Engineer: The target is regulatory protein RecX from Clostridium, possibly just one domain of it.

Target sequence: MEDLKKIITKVEIQKRNKDRVNVYINHEFAFACSAELVYIHNIEKGKSVDFNCLNEIIIEDNYIKCKSSALKIIEKVYKTQSQISSKLLEKGYDEKTVIRTIEFLKKYGFINDEKFVQMYIKDKLKSNGRNKIKYDLIKKGIDEKKISEGFVCIESGVEKETAIKLAEKNTTY

Starting minibinder: MTRQEFLRRAARAVERLLAARRQAIVHGLLNGGVRVLSDPDELIDALIEALQRADPDVDDEVEFDDD

All structures and effects on binding here are a prediction model's estimates, not measurements.

The first variant combines P40→A, D45→G, D60→T and D65→N. Binder P40 grazes target E36, D45 hydrogen-bonds to target Y108, and loop residues D60 and D65 pair with target K115 and K79. Does this raise, lower or preserve binding?

Analyst: Preserves it, by prediction, so the starting design remains the parent. Both salt bridges and the hydrogen bond disappear, while binder Q4 and A11 gain packing on target Y78 and E75. Either those polar links matter little or the gains offset them.

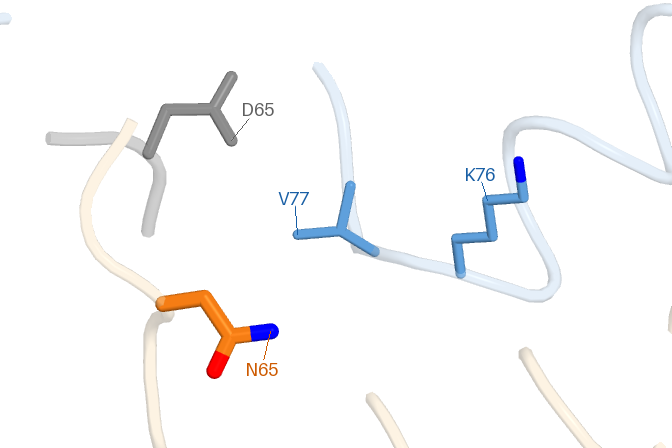
D65→N near target K76 and V77, with the old binder overlaid on the new pose, the old side chain gray, the new one orange and target residues blue. Throughout, dashed lines are the polar contacts of just the one model drawn; some don't hold up in repeat predictions, and the text doesn't count them.

Engineer: Binder L37, in a loop, makes a backbone hydrogen bond to target Y39. Would L37→E push affinity up or down?

Analyst: Neither direction, the model suggests, and the parent stays. Glutamate finds no steady partner, and binder R35 also loses its backbone bond to Y39. These loop bonds seem dispensable.

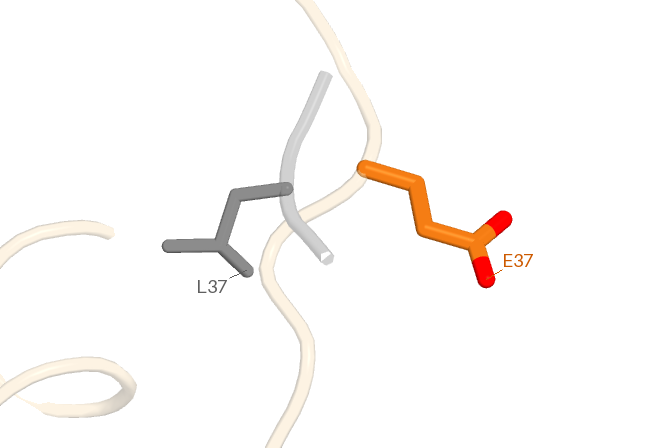
L37→E, with no target residue near enough to draw.

Engineer: E63→L replaces a binder loop residue that brushes target V77 and Y78. Is binding stronger or weaker?

Analyst: Predicted to be about equal, so it isn't kept. Leucine only grazes target D123, probably too little contact for its hydrophobicity to count.

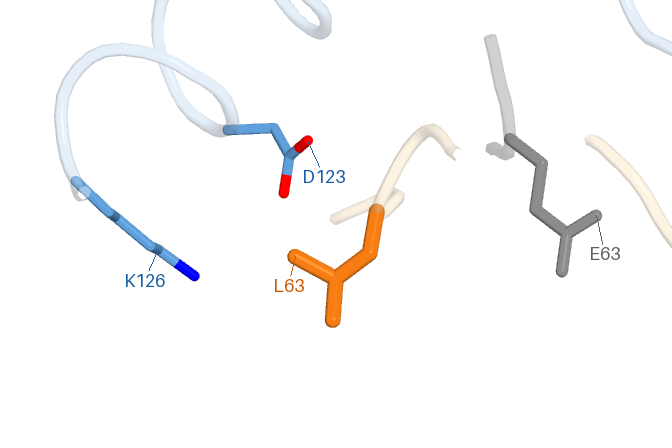
E63→L near target D123 and K126, with the old binder overlaid on the new pose.

Engineer: Take A10→P, A11→S, R12→M and D45→N. In the binder's first helix, A10 rests on target F110, A11 on L71, and R12 pairs with E75; D45 bonds to target Y108. Does this strengthen or weaken the complex?

Analyst: Weakens it greatly in the prediction. S11 bonds to the backbone of target L71, but M12 cannot keep the salt bridge, P10 and N45 hardly reach their partners, and binder L7 leaves target Y78. Proline lacks the backbone hydrogen a helix needs, making it a suspect, though nothing isolates it.

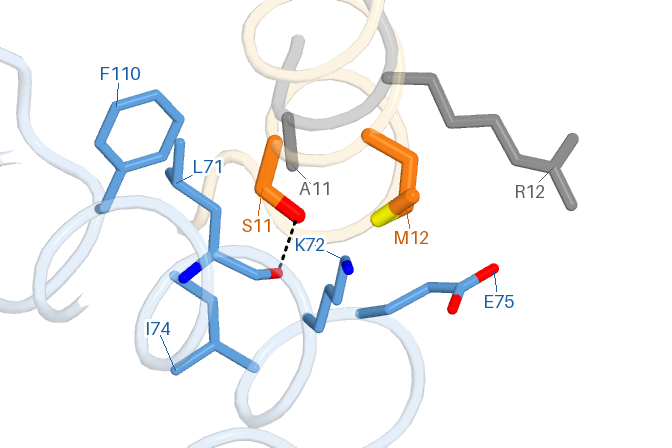
A11→S and R12→M beside target L71, K72, I74, E75 and F110.

Engineer: D45, in the binder's second helix, both packs against and bonds to target Y108. Is D45→S alone harmful or helpful?

Analyst: Neither, as modelled, and the parent stands. Serine scarcely reaches Y108. As with glycine earlier, that loss is tolerated, which suggests the preceding drop came from the first helix.

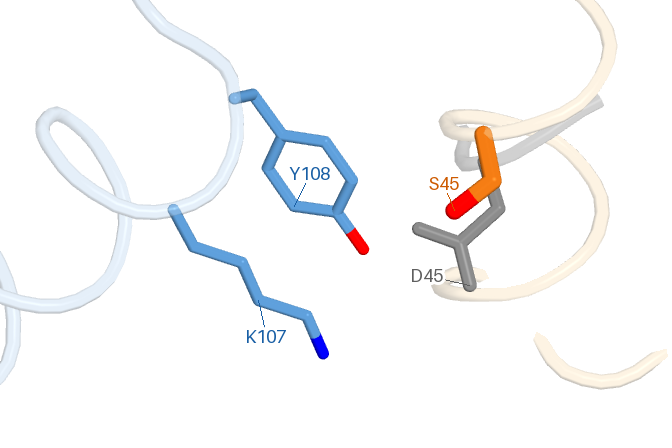
D45→S beside target K107 and Y108.

Engineer: L18, in the binder's first helix, has no steady target contact. Say whether L18→M raises, lowers or preserves binding.

Analyst: Raises it, by prediction, and this becomes the parent. Methionine only brushes target E36, while binder A11 gains packing on target E75 and L37 on Y39. A flexible side chain may let the helix settle better, but its own contacts don't explain the gain.

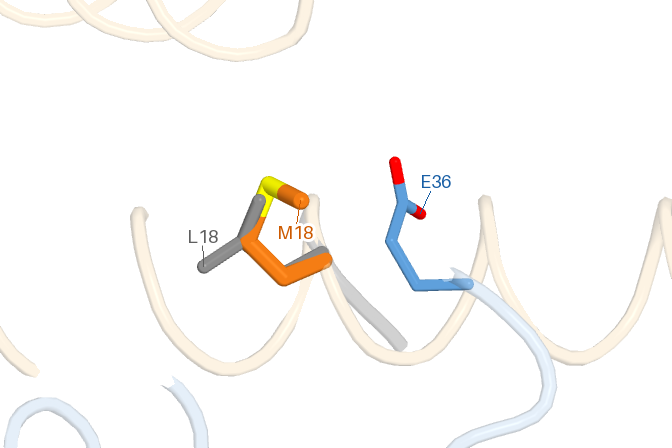
L18→M near target E36.

Engineer: Now A11→H, P40→R, E63→A and D65→E. Binder A11 lies against target L71 and E75, P40 and E63 are peripheral, and D65 links to target K79 and K140. Does affinity go up or down?

Analyst: Expected affinity goes far down, and the model cannot place the binder reliably. Histidine may be too bulky where alanine fits closely, but the blame can't be separated from the other changes.

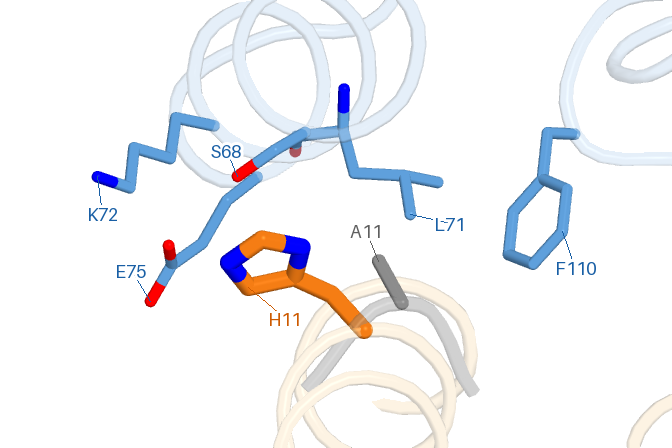
A11→H with target S68, L71, K72, E75 and F110.

Engineer: V26, late in the binder's first helix, packs against I13 on a target strand. With V26→A, stronger or weaker?

Analyst: Weaker, the model says, so valine stays. Alanine only skims target I13, K18 and A35, and binder R21 loses packing on target E36. In this parent, the smaller side chain probably leaves a hydrophobic contact underfilled.

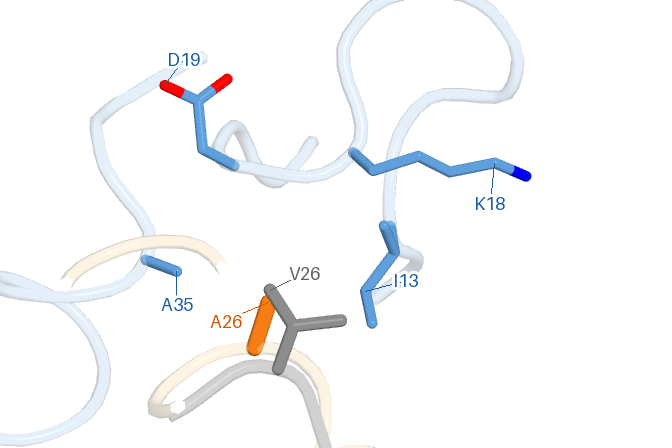
V26→A near target I13, K18, D19 and A35.

Engineer: Consider R21→V, L30→Y, D60→V and D65→E. Binder R21, D60 and D65 form salt bridges with target E36, K115 and K79 respectively, and L30 touches target I13. Is the complex strengthened or weakened?

Analyst: Severely weakened, by prediction, with no trustworthy placement. D60 and D65 tolerated other replacements, so suspicion leans toward the lost R21 charge or the larger ring at 30, without settling on either.

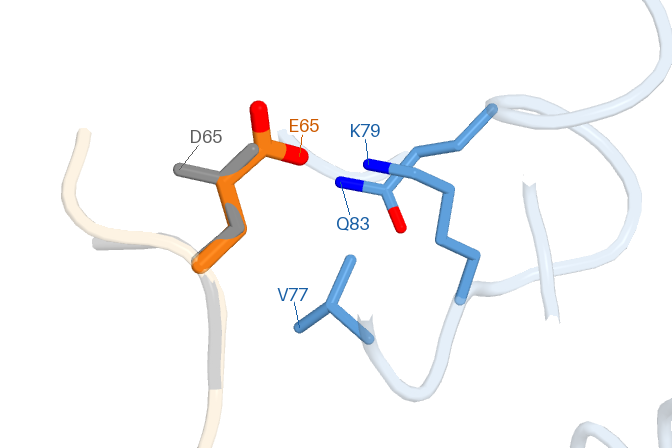
D65→E with target V77, K79 and Q83.

Engineer: What about E15→R, R21→T, L29→K and L37→E? Binder E15 bonds to target S68 and packs on L71, R21 pairs with target E36, L29 touches V38, and L37 touches Y39. Harmful or helpful?

Analyst: Very harmful in the model. R15 and K29 gain salt bridges to target E75 and E44, but R15 sits near the like charge of target K72, T21 loses contact, and binder I25 leaves target A35. The new charge pairs apparently don't cover the combined cost.

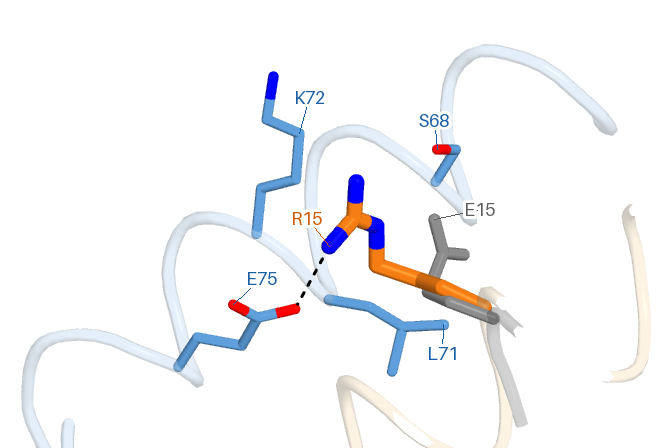
E15→R beside target S68, L71, K72 and E75.

Engineer: A19, in the binder's first helix, makes no lasting contact. Does A19→Q raise, lower or preserve binding?

Analyst: Preserves predicted binding, and the parent is unchanged. Glutamine hydrogen-bonds to the target's D19, while binder A11 slips off target E75. A bond at the edge probably gains little over bonding to water.

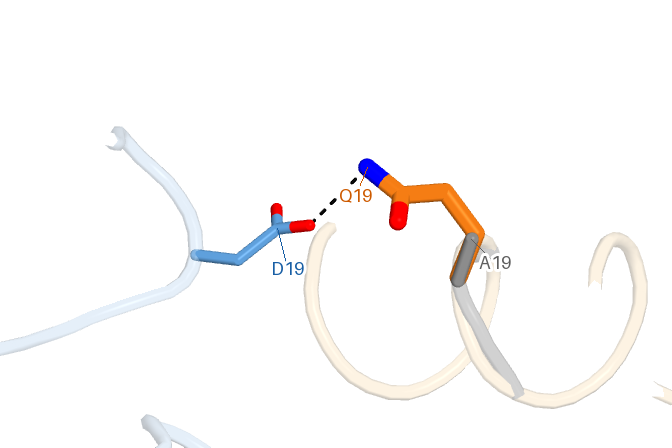
Binder A19→Q beside target D19.

Engineer: Next are A11→V, E15→R, R21→G and Q23→H. Binder A11 and E15 flank target L71, R21 pairs with target E36, and Q23 grazes target K18 and D19. Up or down for affinity?

Analyst: Sharply down, as computed, with no dependable binding position. Valine could crowd position 11, arginine could repel target K72, and glycine removes a salt bridge while loosening the helix. Any of these might contribute.

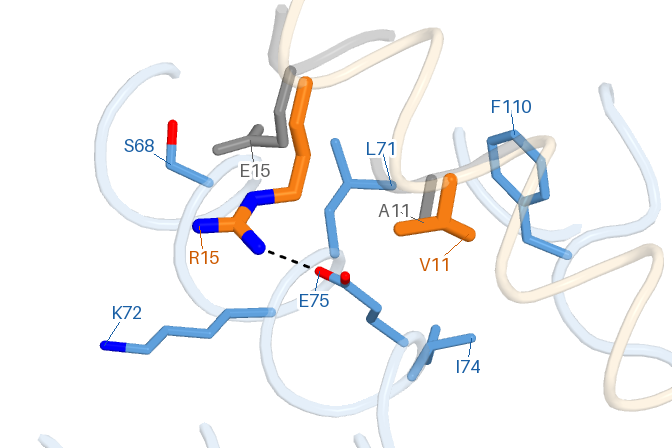
A11→V and E15→R with target S68, L71, K72, I74, E75 and F110.

Engineer: R22, in the binder's first helix, forms a salt bridge with target D19. Is binding stronger or weaker with R22→D?

Analyst: Predicted to be much weaker. Aspartate bonds to the backbone of target E36 but sits close to the negative charges of both D19 and E36, and binder R21 loses packing on E36. Repulsion from a short side chain with little room to turn away is a plausible cause.

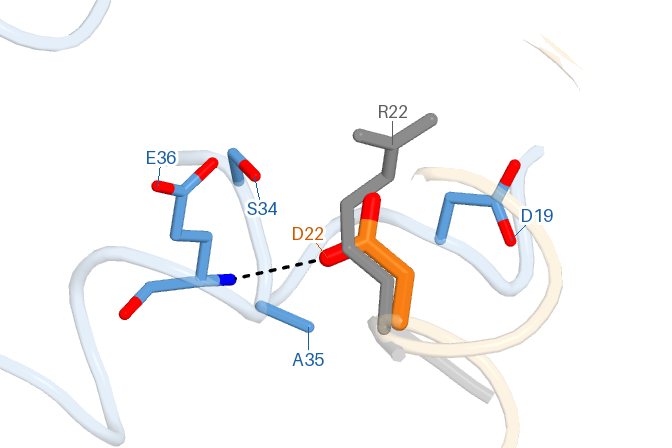
R22→D among target D19, S34, A35 and E36.

Engineer: L7, early in the same helix, packs against target Y78 and F110. Does L7→Y strengthen or weaken the complex?

Analyst: Weakens it, the model indicates. Tyrosine keeps F110 and reaches target G109 but gives up Y78. Branched leucine seems to span the two aromatic residues better than a flat ring does.

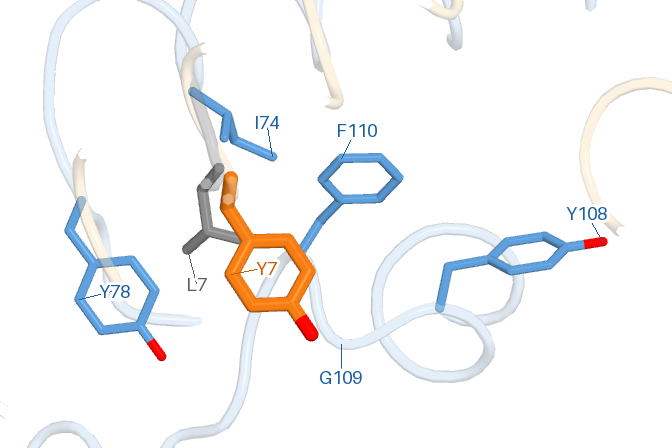
L7→Y near target I74, Y78, Y108, G109 and F110.

Engineer: Take A10→R, R21→G, R22→K and L30→P. Binder A10 and L30 rest on target F110 and I13, while R21 and R22 pair with target E36 and D19. Harmful or helpful?

Analyst: Highly harmful, by prediction; the binder's position becomes uncertain. Lysine keeps the charge at 22, but glycine and proline may destabilize the helix, and arginine may not fit against F110. The shares can't be told apart.

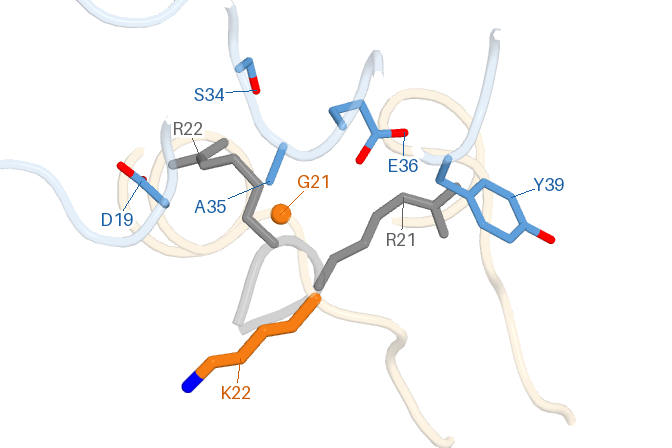
R22→K and R21→G overlaid on the earlier design's pose, with target D19, S34, A35, E36 and Y39.

Engineer: Now R3→L, V26→A, R35→P and D55→Y. Binder R3 packs on target M119 and the like-charged K115, V26 touches target I13, R35 grazes Y39, and D55 has no steady partner. Is binding raised, lowered or preserved?

Analyst: Raised, in the prediction, and the new parent carries all four along with M18. L3 keeps M119 without the repulsion from K115, a plausible benefit. A26 and P35 make only glancing contact, and Y55 nothing steady. No change can take sole credit, and since V26→A alone looked unfavorable, the others may compensate for it.

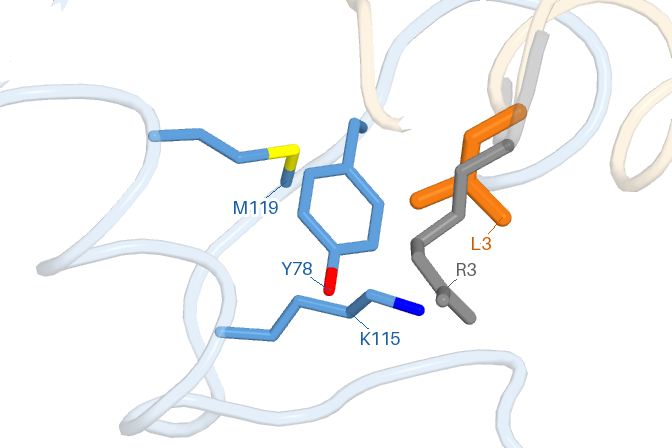
R3→L near target Y78, K115 and M119.

Engineer: In this parent, binder R22 still pairs with target D19. Does R22→E push affinity up or down?

Analyst: Neither direction, according to the model, so arginine stays. Glutamate packs on D19 and bonds to the backbone of target A35 and E36, despite E36's like charge. Negative charge alone therefore can't explain the aspartate result. Glutamate's extra reach and better helix preference may matter, as may the different parent.

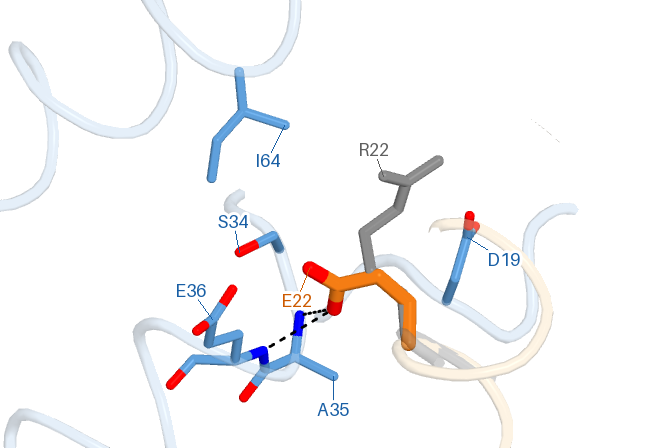
R22→E among target D19, S34, A35, E36 and I64.

Engineer: Binder E15 hydrogen-bonds to target S68 and packs against S68 and L71. With E15→L, stronger or weaker?

Analyst: Neither; predicted binding is about equal, and the parent holds. Leucine keeps that packing and adds target K72, while binder M18 meets target K67. Hydrophobic contact seems to make up for the hydrogen bond.

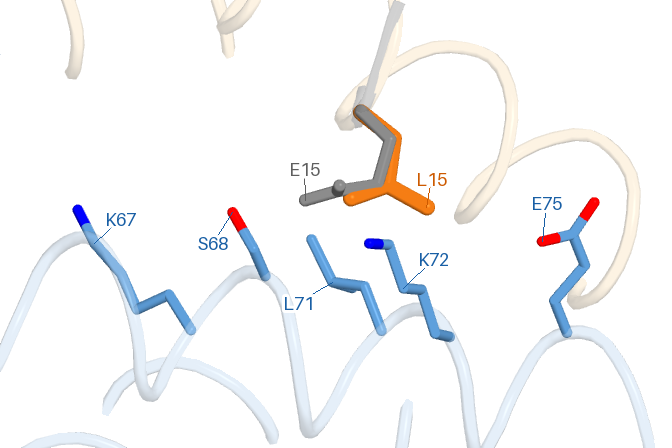
E15→L beside target K67, S68, L71, K72 and E75.

Engineer: Consider R8→P, R12→K, E15→F and E63→F. Binder R8 bonds to the backbone of target E75, R12 pairs with its charge, E15 bonds to target S68, and E63 grazes V77. Is the complex strengthened or weakened?

Analyst: Greatly weakened, as modelled, and the binder shifts. F15 touches the same residues leucine did, but both bonds to E75 vanish, binder V62 leaves target Y78, and D65 leaves K79. Proline may distort the helix, although the changes aren't separated.

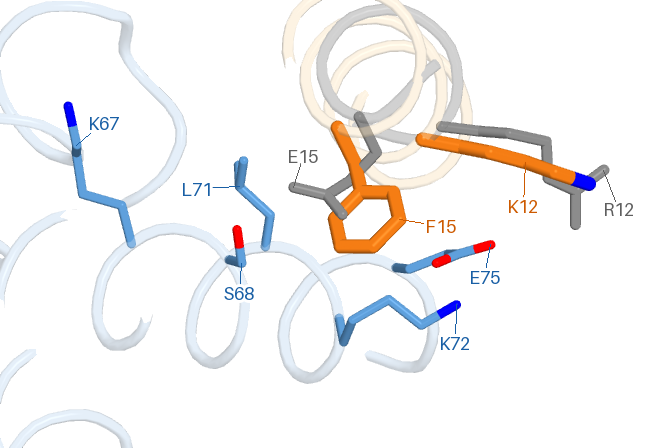
E15→F and R12→K beside target K67, S68, L71, K72 and E75.

Engineer: Which design is best overall?

Analyst: The one carrying R3→L, L18→M, V26→A, R35→P and D55→Y. Its predicted binding is far better than the start's, with a confidently modelled interface.

Final sequence: MTLQEFLRRAARAVERLMAARRQAIAHGLLNGGVPVLSDPDELIDALIEALQRAYPDVDDEVEFDDD

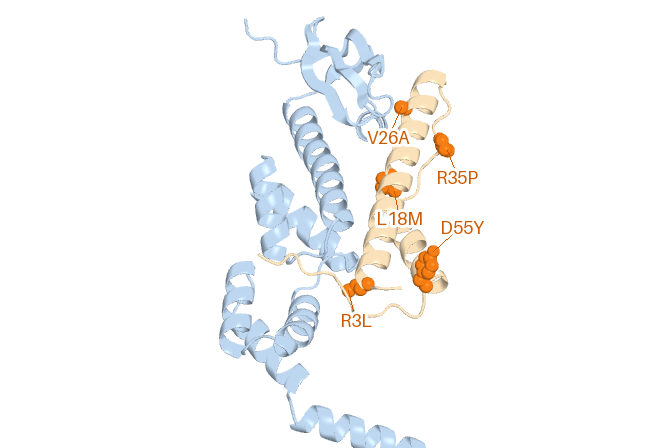
The final complex, with the target pale blue, the binder pale orange and side chains that differ from the start as orange spheres.

Engineer: What does this target want from a binder?

Analyst: The predictions favor an intact first helix with closely fitting nonpolar side chains: leucine at 7 against target Y78 and F110, small residues at 10 and 11 against F110 and L71, and methionine at 18. Leucine at 3 plausibly suits the spot beside target K115. Binder I25, L29 and L30 cover the target's A35, V38 and I13 patch. Arginines at 8, 12 and 21 meet target E75 and E36, though they, like the small residues, were changed only in combinations.

Binder I44 and I48 pack on target Y108, and V62 and F64 around M119, but their need is untested. Position 15 accepts glutamate or leucine, and 22 arginine or glutamate. The polar links from 45, 60 and 65 look optional.

The predictions argue against tyrosine at 7, aspartate at 22 and shrinking 26 on its own. Less certainly, they disfavor proline or glycine in the first helix, bulk at 10 or 11, and positive charge at 15 beside target K72.